The target is an ApeI dehydratase-like domain-containing protein from Pasteurellaceae.

Target sequence: MSIEQRLMQSELVQNPIWLSETQEENLQIFRAKVPLDLCYFKGHFANFPLVPGVVELQWVKEKIDAYFGKEMQMNRIDNLKFQKFLRPNDEFELTLKWEENKNRIGFQLKTEGEMCASGFVIFKNG

Starting binder sequence: QLELLALGFFYGMPSEDEEVVKKIRKKHKDEIEEIMRRLGKAMGIDKELLELLIDFIEEIFVNN

Predicted complex (target, then binder):
């Protein structure tokens, strides 16, 4: 691998542009924008670039870790659904809802009011 | 074929499960999981999340 190839890989854009955060009682609400140069758009889908669902989950997990801490160990994901795809330049809203009585966080990722991804992260020892 | 199945999950699987797809995944469980781990690592996906996703797939397709 050439030095130029290594430099290009070190500059990969893997994250959305986070625009705002709002905290309500048991809700964390994040607004973001999909950058045009997200590294996952490279390849043979150039004419119809889409954000992979697993990348959306990566963004969800990073926000969960940042706002709820890594002390709680994740056990499983329930009711995972992917519906509308995120595209370059789409704005989206990620909502995290802590449900203490079920030891879980519900997540919803929406663009223009339409669901892109949803599910529950279940924690151990709940 | 197996790579296409793993890639399909990473992008958002079709809403419908078919018995043929279930049999292929059940028969090739270890190989599909290895492909998912390789693809997830290449995409920079968190290791803890990747294992949660693999477990989710196993629950849906192996136990049904």

All the structures and binding effects here come from computation, and none has been measured.

The first trial swaps the binder's tyrosine 11 to asparagine and leucine 53 to arginine. Tyr11 rests on the target's Pro52, and Leu53 on its Val54. Is it fair to say this variant outperforms the starting design? No, it is predicted to underperform, so the start remains the running best. No reliable placement on the target emerges, perhaps because polar side chains suit these nonpolar partners poorly.

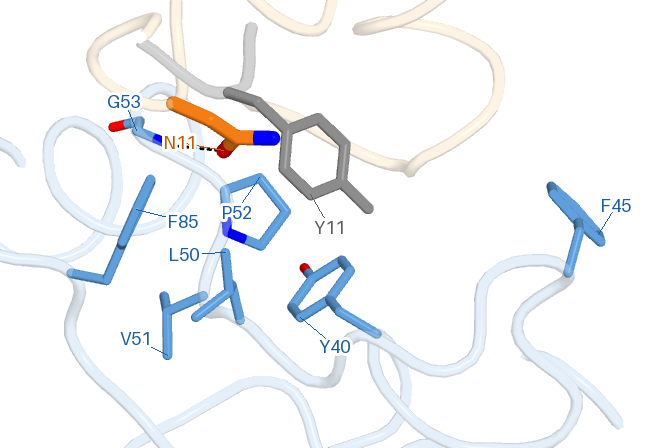
Tyrosine 11 to asparagine near target Phe45, Pro52 and Gly53, with the old side chain gray, the new one orange and target residues blue. These views use one predicted model apiece and draw its polar contacts as dashes; the text goes by what most predictions agree on, which may be fewer bonds.

Now take tyrosine 11 to valine, leucine 49 to proline and leucine 52 to arginine. Tyr11 touches target Pro52, Leu49 meets target Leu57, Gln58 and Lys61, and Leu52 lies along target Met74 through Ile77. Does the variant at least match the running best? No, its predicted binding falls far short. Its position is uncertain, but proline may disrupt the binder's third helix, and arginine brings charge to a packing site.

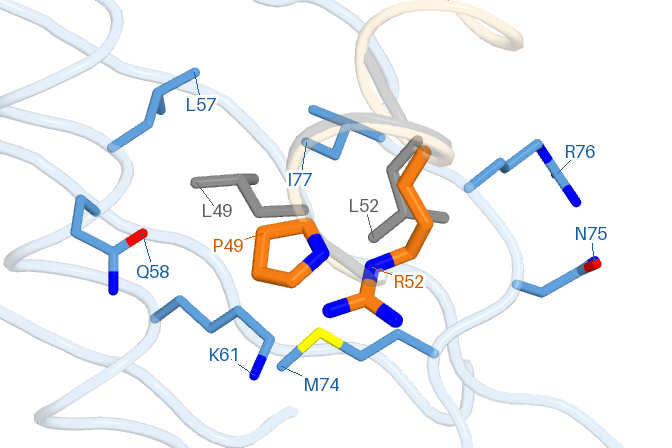
Leucine 49 to proline and leucine 52 to arginine, laid onto the earlier pose beside target Leu57, Lys61, Met74 and Ile77.

The binder's Ile45 reaches from a loop to target Val54, and its Glu48 forms a salt bridge with target Lys61. What do isoleucine 45 to methionine and glutamate 48 to tyrosine do to binding? They are predicted to impair it. No dependable pose shows why, though tyrosine cannot supply the charge for that bridge.

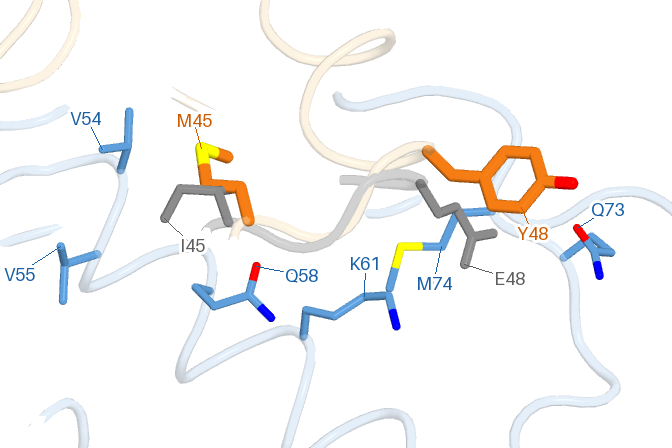
Isoleucine 45 to methionine and glutamate 48 to tyrosine, near target Val54, Gln58 and Lys61.

Next come phenylalanine 10 to tryptophan, glycine 44 to serine and isoleucine 45 to methionine. Phe10 makes backbone hydrogen bonds with target Gly53 and Val54 and, like Ile45, leans on that valine, while Gly44 grazes target Gln58. Which way does binding move? Sharply downward, in the prediction. The binder finds no convincing pose. Larger side chains may crowd the area around target Val54, but no single swap can be blamed.

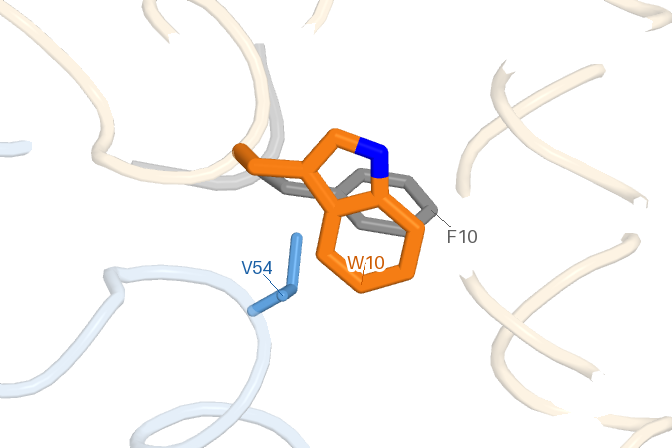
Phenylalanine 10 to tryptophan, beside target Val54.

The binder's Leu49 sits against Leu57, Gln58 and Lys61 on a target helix. After leucine 49 to methionine alone, does the binder attach better? No, it is predicted to attach about as before, and the swap is not kept. Methionine still touches target Leu57 and Lys61, so a flexible nonpolar chain of similar size seems able to do the same job.

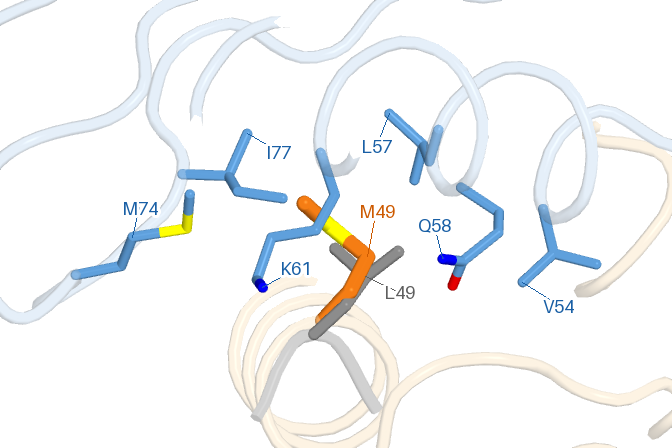
Leucine 49 to methionine, among target Leu57, Gln58 and Lys61.

Consider tyrosine 11 to phenylalanine, leucine 49 to tyrosine and phenylalanine 56 to serine. The old residues touch, respectively, the target's Pro52, its helix around Leu57, and its Leu80. Can we say this variant outperforms the running best? No, its computed binding is weaker.

Phe11 adds target Phe45, while Tyr49 reaches target Met74 and Ile77 and hydrogen-bonds to the backbone of Leu57. Ser56 bonds to the backbone of target Ile77 but leaves Leu80, and the binder's Asp46 loses its salt bridge to target Lys61. Such losses may outweigh the new contacts.

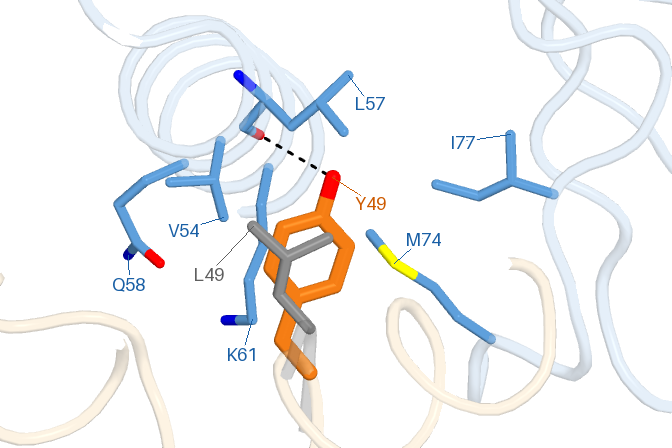
Leucine 49 to tyrosine, among target Leu57, Lys61, Met74 and Ile77.

The binder's Gly44, in the loop after the second helix, only brushes target Gln58. If we need a binder as good as the running best, does glycine 44 to isoleucine clear the bar? No, it is predicted to fall short. Isoleucine merely skims target Gln14, Tyr40 and Gln58, and the binder's Met43 stops packing against Tyr40. Glycine probably allows a turn that a branched residue strains.

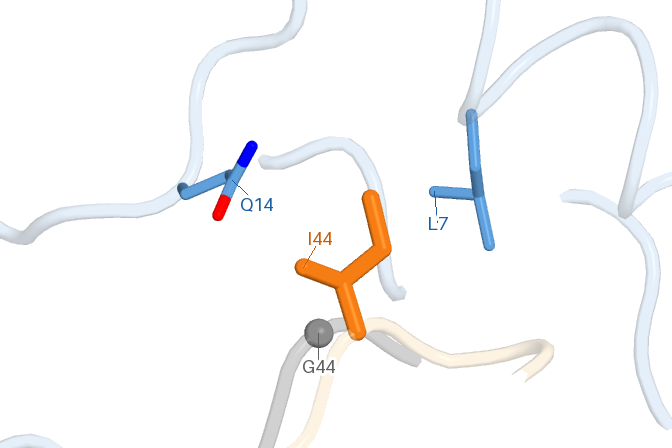
Glycine 44 to isoleucine, near target Leu7 and Gln14.

Return to the binder's Leu53, which presses on target Val54. What is the effect of leucine 53 to alanine? It impairs modelled binding. Alanine misses Val54 and scarcely reaches target Leu57. The binder's Glu48 also loses its salt bridge, although its Phe56 picks up target Asp78 and Asn79. A methyl group is likely too small to fill this nonpolar space.

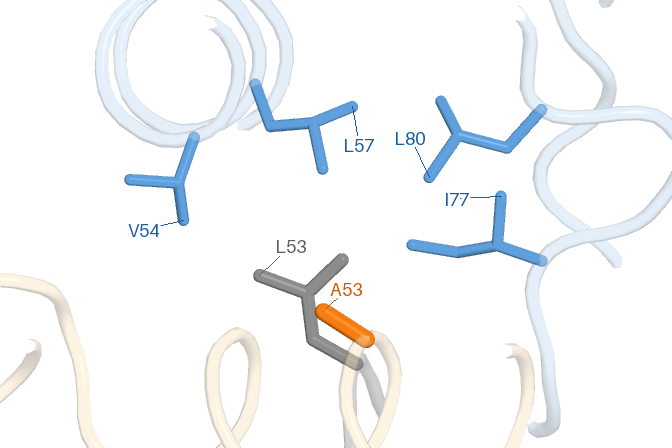
Leucine 53 to alanine, with target Val54, Leu57, Ile77 and Leu80.

This trial pairs glutamate 33 to phenylalanine with phenylalanine 56 to tyrosine. Glu33 has no lasting contact with the target, while Phe56 rests on target Leu80. In which direction do they push binding? Strongly upward, by prediction, and both swaps enter the running best.

Tyr56 lies against target Ile77, Asp78 and Leu80 and hydrogen-bonds to the Leu80 backbone, and the binder's Met13 gains target Leu80 and Phe82. Phe33 makes no steady contact. Keeping the ring while adding a hydroxyl is the likely benefit, though neither swap is tested alone.

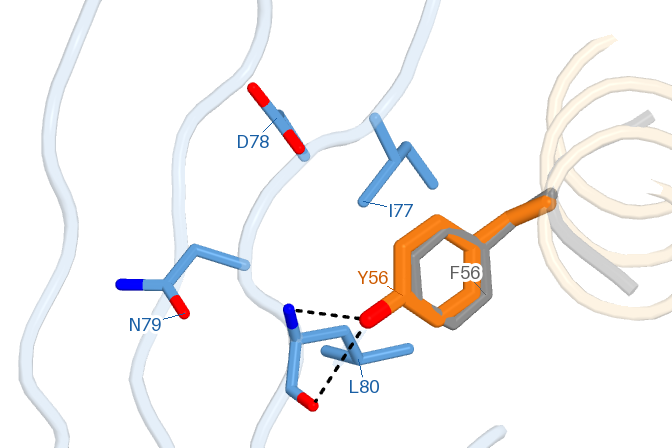
Phenylalanine 56 to tyrosine, beside target Ile77, Asp78, Asn79 and Leu80.

Glu31, on the binder's second helix, has no regular partner on the target. Does the binder attach better after glutamate 31 to lysine? No, predicted binding is about the same, and glutamate stays. Lysine finds no partner either, which probably explains why reversing the charge matters so little.

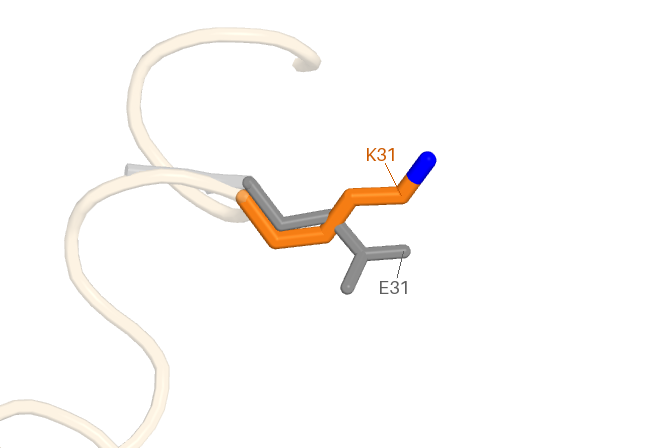
Glutamate 31 to lysine, with no target residue close enough to draw.

The binder's Phe10 touches target Val54 and bonds, backbone to backbone, with Gly53 and Val54. Is it true that the phenylalanine 10 to leucine variant outperforms the running best? Yes, it is predicted to, and it takes over that role.

Leu10 keeps the same contacts while others rearrange. The binder's Met43 gains target Val54, its Ile45 gains target Gln58, and its Met13 trades target Leu80 and Phe82 for Phe85. Its Glu48 no longer packs against target Lys61. The smaller leucine may let its neighbours settle more comfortably around the target's valine.

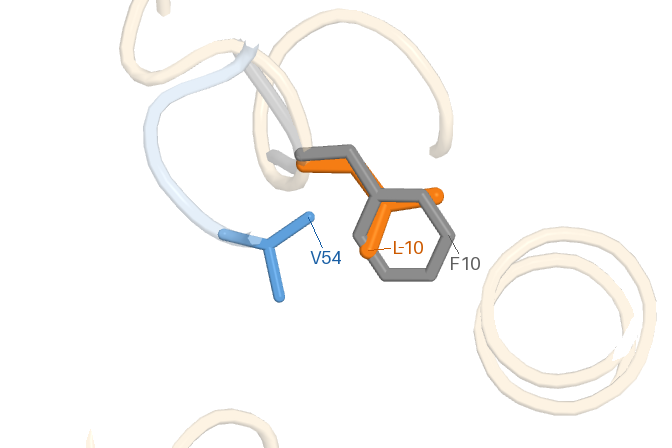
Phenylalanine 10 to leucine, beside target Val54.

Now try leucine 4 to methionine, methionine 13 to leucine and leucine 39 to lysine. Of the old residues, only Met13 steadily touches the target, at Phe85. Is the variant at least as good as the running best? Yes, it matches it in predicted binding, though it does not replace it. Leu13 keeps the contact, the other two still have none, and the binder's Tyr11 adds target His44. Either nonpolar chain appears to serve at position 13.

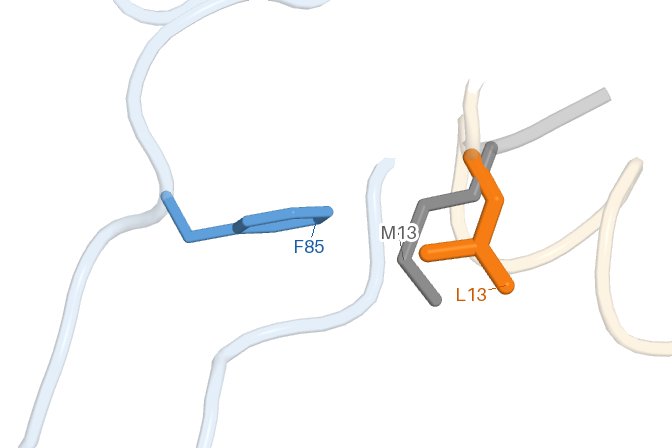
Methionine 13 to leucine, beside target Phe85.

On the binder's third helix, Glu48 now grazes target Met74, Leu49 meets target Leu57, Gln58 and Lys61, and Leu53 touches target Val54. What do glutamate 48 to aspartate, leucine 49 to valine and leucine 53 to lysine do to binding? They are predicted to impair it severely. The binder shifts, and none of the new residues holds a steady contact. Shorter chains, together with a charge facing a nonpolar patch, plausibly unseat this helix.

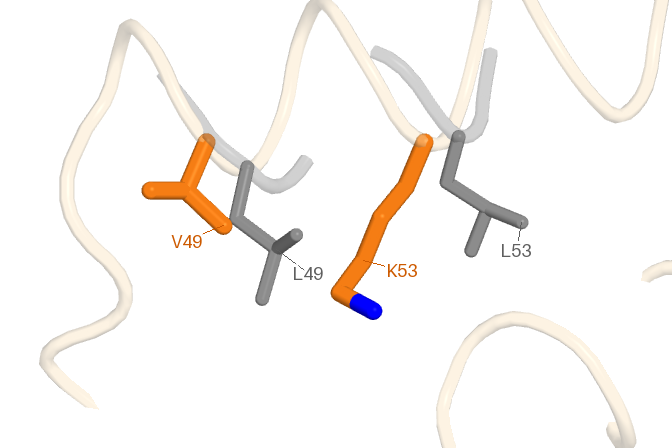
Leucine 49 to valine and leucine 53 to lysine, with the old binder laid onto the new pose and no target residue close enough to draw.

On the first helix, the binder's Leu7 touches target Phe45, and its Leu10 sits at target Gly53 and Val54. Which way do leucine 7 to glutamine and leucine 10 to glutamine push binding? Far downward, as computed. Gln7 lets go of Phe45, while Gln10 retains both the backbone bonds and the packing. Polar amides are probably poor substitutes for leucine against these oily surfaces, even where contact survives.

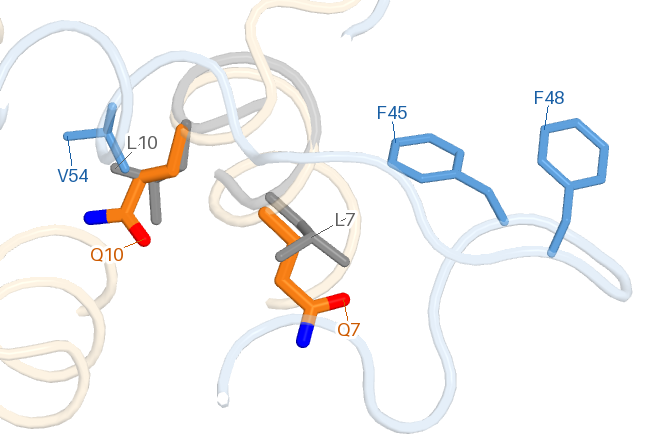
Leucine 7 to glutamine and leucine 10 to glutamine, near target Phe45, Phe48 and Val54.

Take leucine 10 to valine, leucine 52 to methionine and tyrosine 56 to glutamine. Leu10 holds target Gly53 and Val54, Leu52 touches target Met74, Asn75 and Ile77, and Tyr56 engages target Asp78 and Leu80. Does the binder attach better afterwards? No, it is expected to attach far less well.

Val10 and Met52 preserve the old contacts, but Gln56 abandons target Leu80 to touch Arg76 and bond to the backbone of Ile77. The binder's Met43 and Leu53 come off target Val54, and its Asp46 loses the salt bridge. As with the earlier serine, losing the ring at position 56 is a plausible cause, though other swaps accompany it both times.

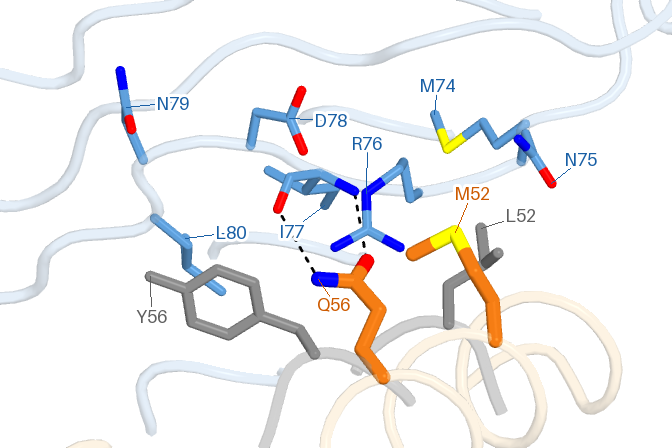
Leucine 52 to methionine and tyrosine 56 to glutamine, along target Met74 through Leu80.

Here the swaps are tyrosine 11 to valine, glycine 44 to threonine and isoleucine 45 to methionine. Tyr11 covers target Phe45 and Pro52 and bonds to Gly53, Gly44 skims target Gln14 and Gln58, and Ile45 meets target Val54, Val55 and Gln58. Would you say the variant outperforms the running best? It is predicted to underperform by a wide margin.

Val11 keeps only the backbone bond. Thr44 hydrogen-bonds to target Gln14, and Met45 exchanges target Gln58 for Tyr40, to which the binder's Met43 loses its hydrogen bond. The binder's Glu48 regains its salt bridge, but a missing ring and a disturbed loop may cost more.

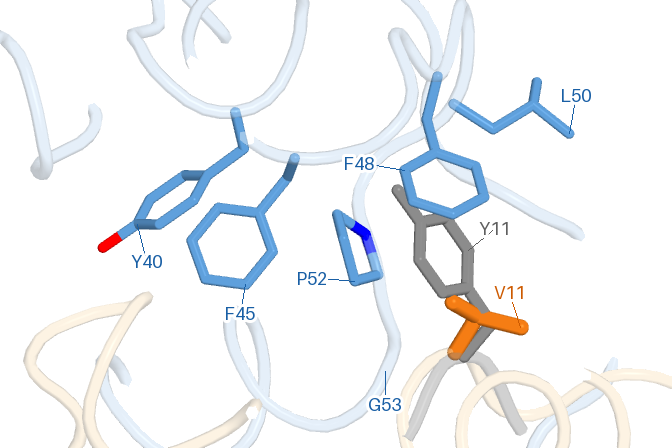
Tyrosine 11 to valine, near target Phe45, Pro52 and Gly53.

Next are glutamine 1 to serine, glutamate 18 to aspartate and arginine 25 to valine. The first two sit in binder loops and the third in the second helix, all without steady target contact. Does this variant meet the standard of the running best? Yes, it surpasses it in predicted binding, and all three swaps are carried forward. The new residues have no steady contact either. The binder's Tyr11 gains target Phe85, but the contacts do not explain how these swaps help.

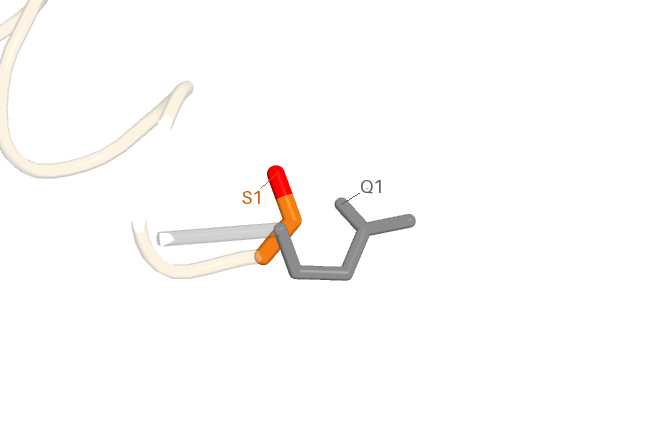
Glutamine 1 to serine, with no target residue close enough to draw.

The binder's Gly12 lies in a loop, just brushing target Phe82. What does glycine 12 to asparagine do for binding? It has no appreciable predicted effect, so glycine stays. Asn12 rests on target Phe85, the binder's Arg38 forms a salt bridge with target Glu4, and its Met43 reaches target Leu7. These additions may be too peripheral to matter.

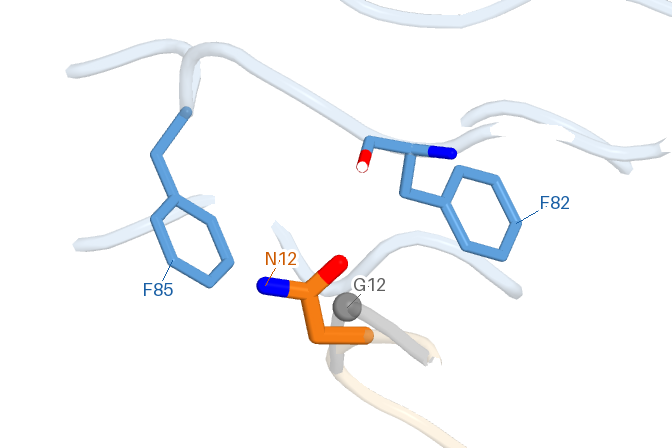
Glycine 12 to asparagine, near target Phe82 and Phe85.

The binder's Asp46 bonds through its backbone to target Gln58 and forms a salt bridge with target Lys61. Where does aspartate 46 to glutamate push binding? Nowhere: the prediction stays about level, and aspartate is retained. The longer chain keeps those links and adds packing and a hydrogen bond with Gln58, but it approaches the target's negative Glu62 and Asp65. The binder's Met43 also slips off target Pro52. The gains and costs may cancel.

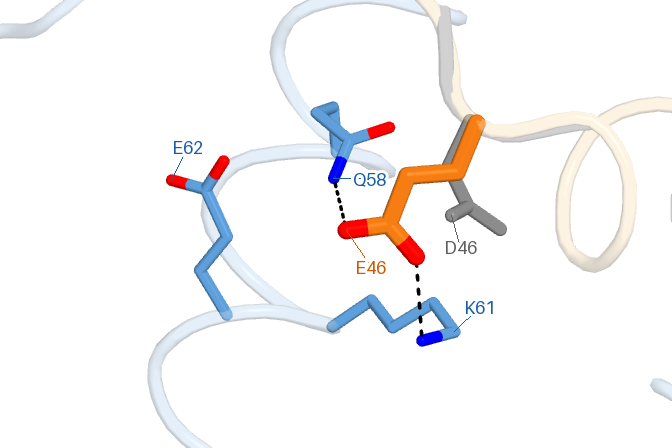
Aspartate 46 to glutamate, beside target Gln58, Lys61 and Glu62.

The best design overall is predicted to bind far better than the start, and its modelled interface is confident. It carries glutamine 1 to serine, phenylalanine 10 to leucine, glutamate 18 to aspartate, arginine 25 to valine, glutamate 33 to phenylalanine and phenylalanine 56 to tyrosine.

Its sequence is: SLELLALGFLYGMPSEDDEVVKKIVKKHKDEIFEIMRRLGKAMGIDKELLELLIDYIEEIFVNN

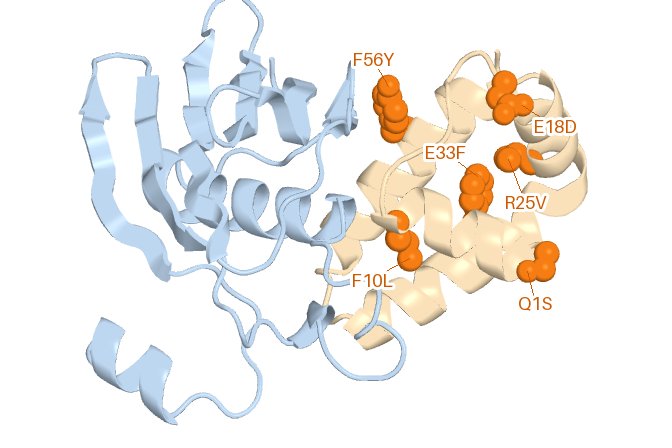
The whole final complex, with the target pale blue, the binder pale orange and side chains that differ from the start as orange spheres.

So what does this target want from a binder? The predictions favor nonpolar side chains around its Val54, supplied by the binder's Leu10, Ile45 and Leu53, with backbone hydrogen bonds from binder positions 10 and 11. Nearby, they favor leucine at 7 against target Phe45 and an aromatic ring at 11 over target Pro52. Along the third helix, they favor leucine or methionine at 49, leucine at 52, and tyrosine at 56, which both packs against target Leu80 and bonds to its backbone. Just before that helix, they favor keeping Met43 against target Tyr40, glycine at 44, and either acidic residue at 46 facing target Lys61.

The predictions disfavor a bulky branched residue at binder position 44 and a tiny one at 53. With less certainty, because the swaps come in groups, they also disfavor polar or charged residues in place of the interface leucines, proline in the third helix, and the loss of the ring at 11 or 56.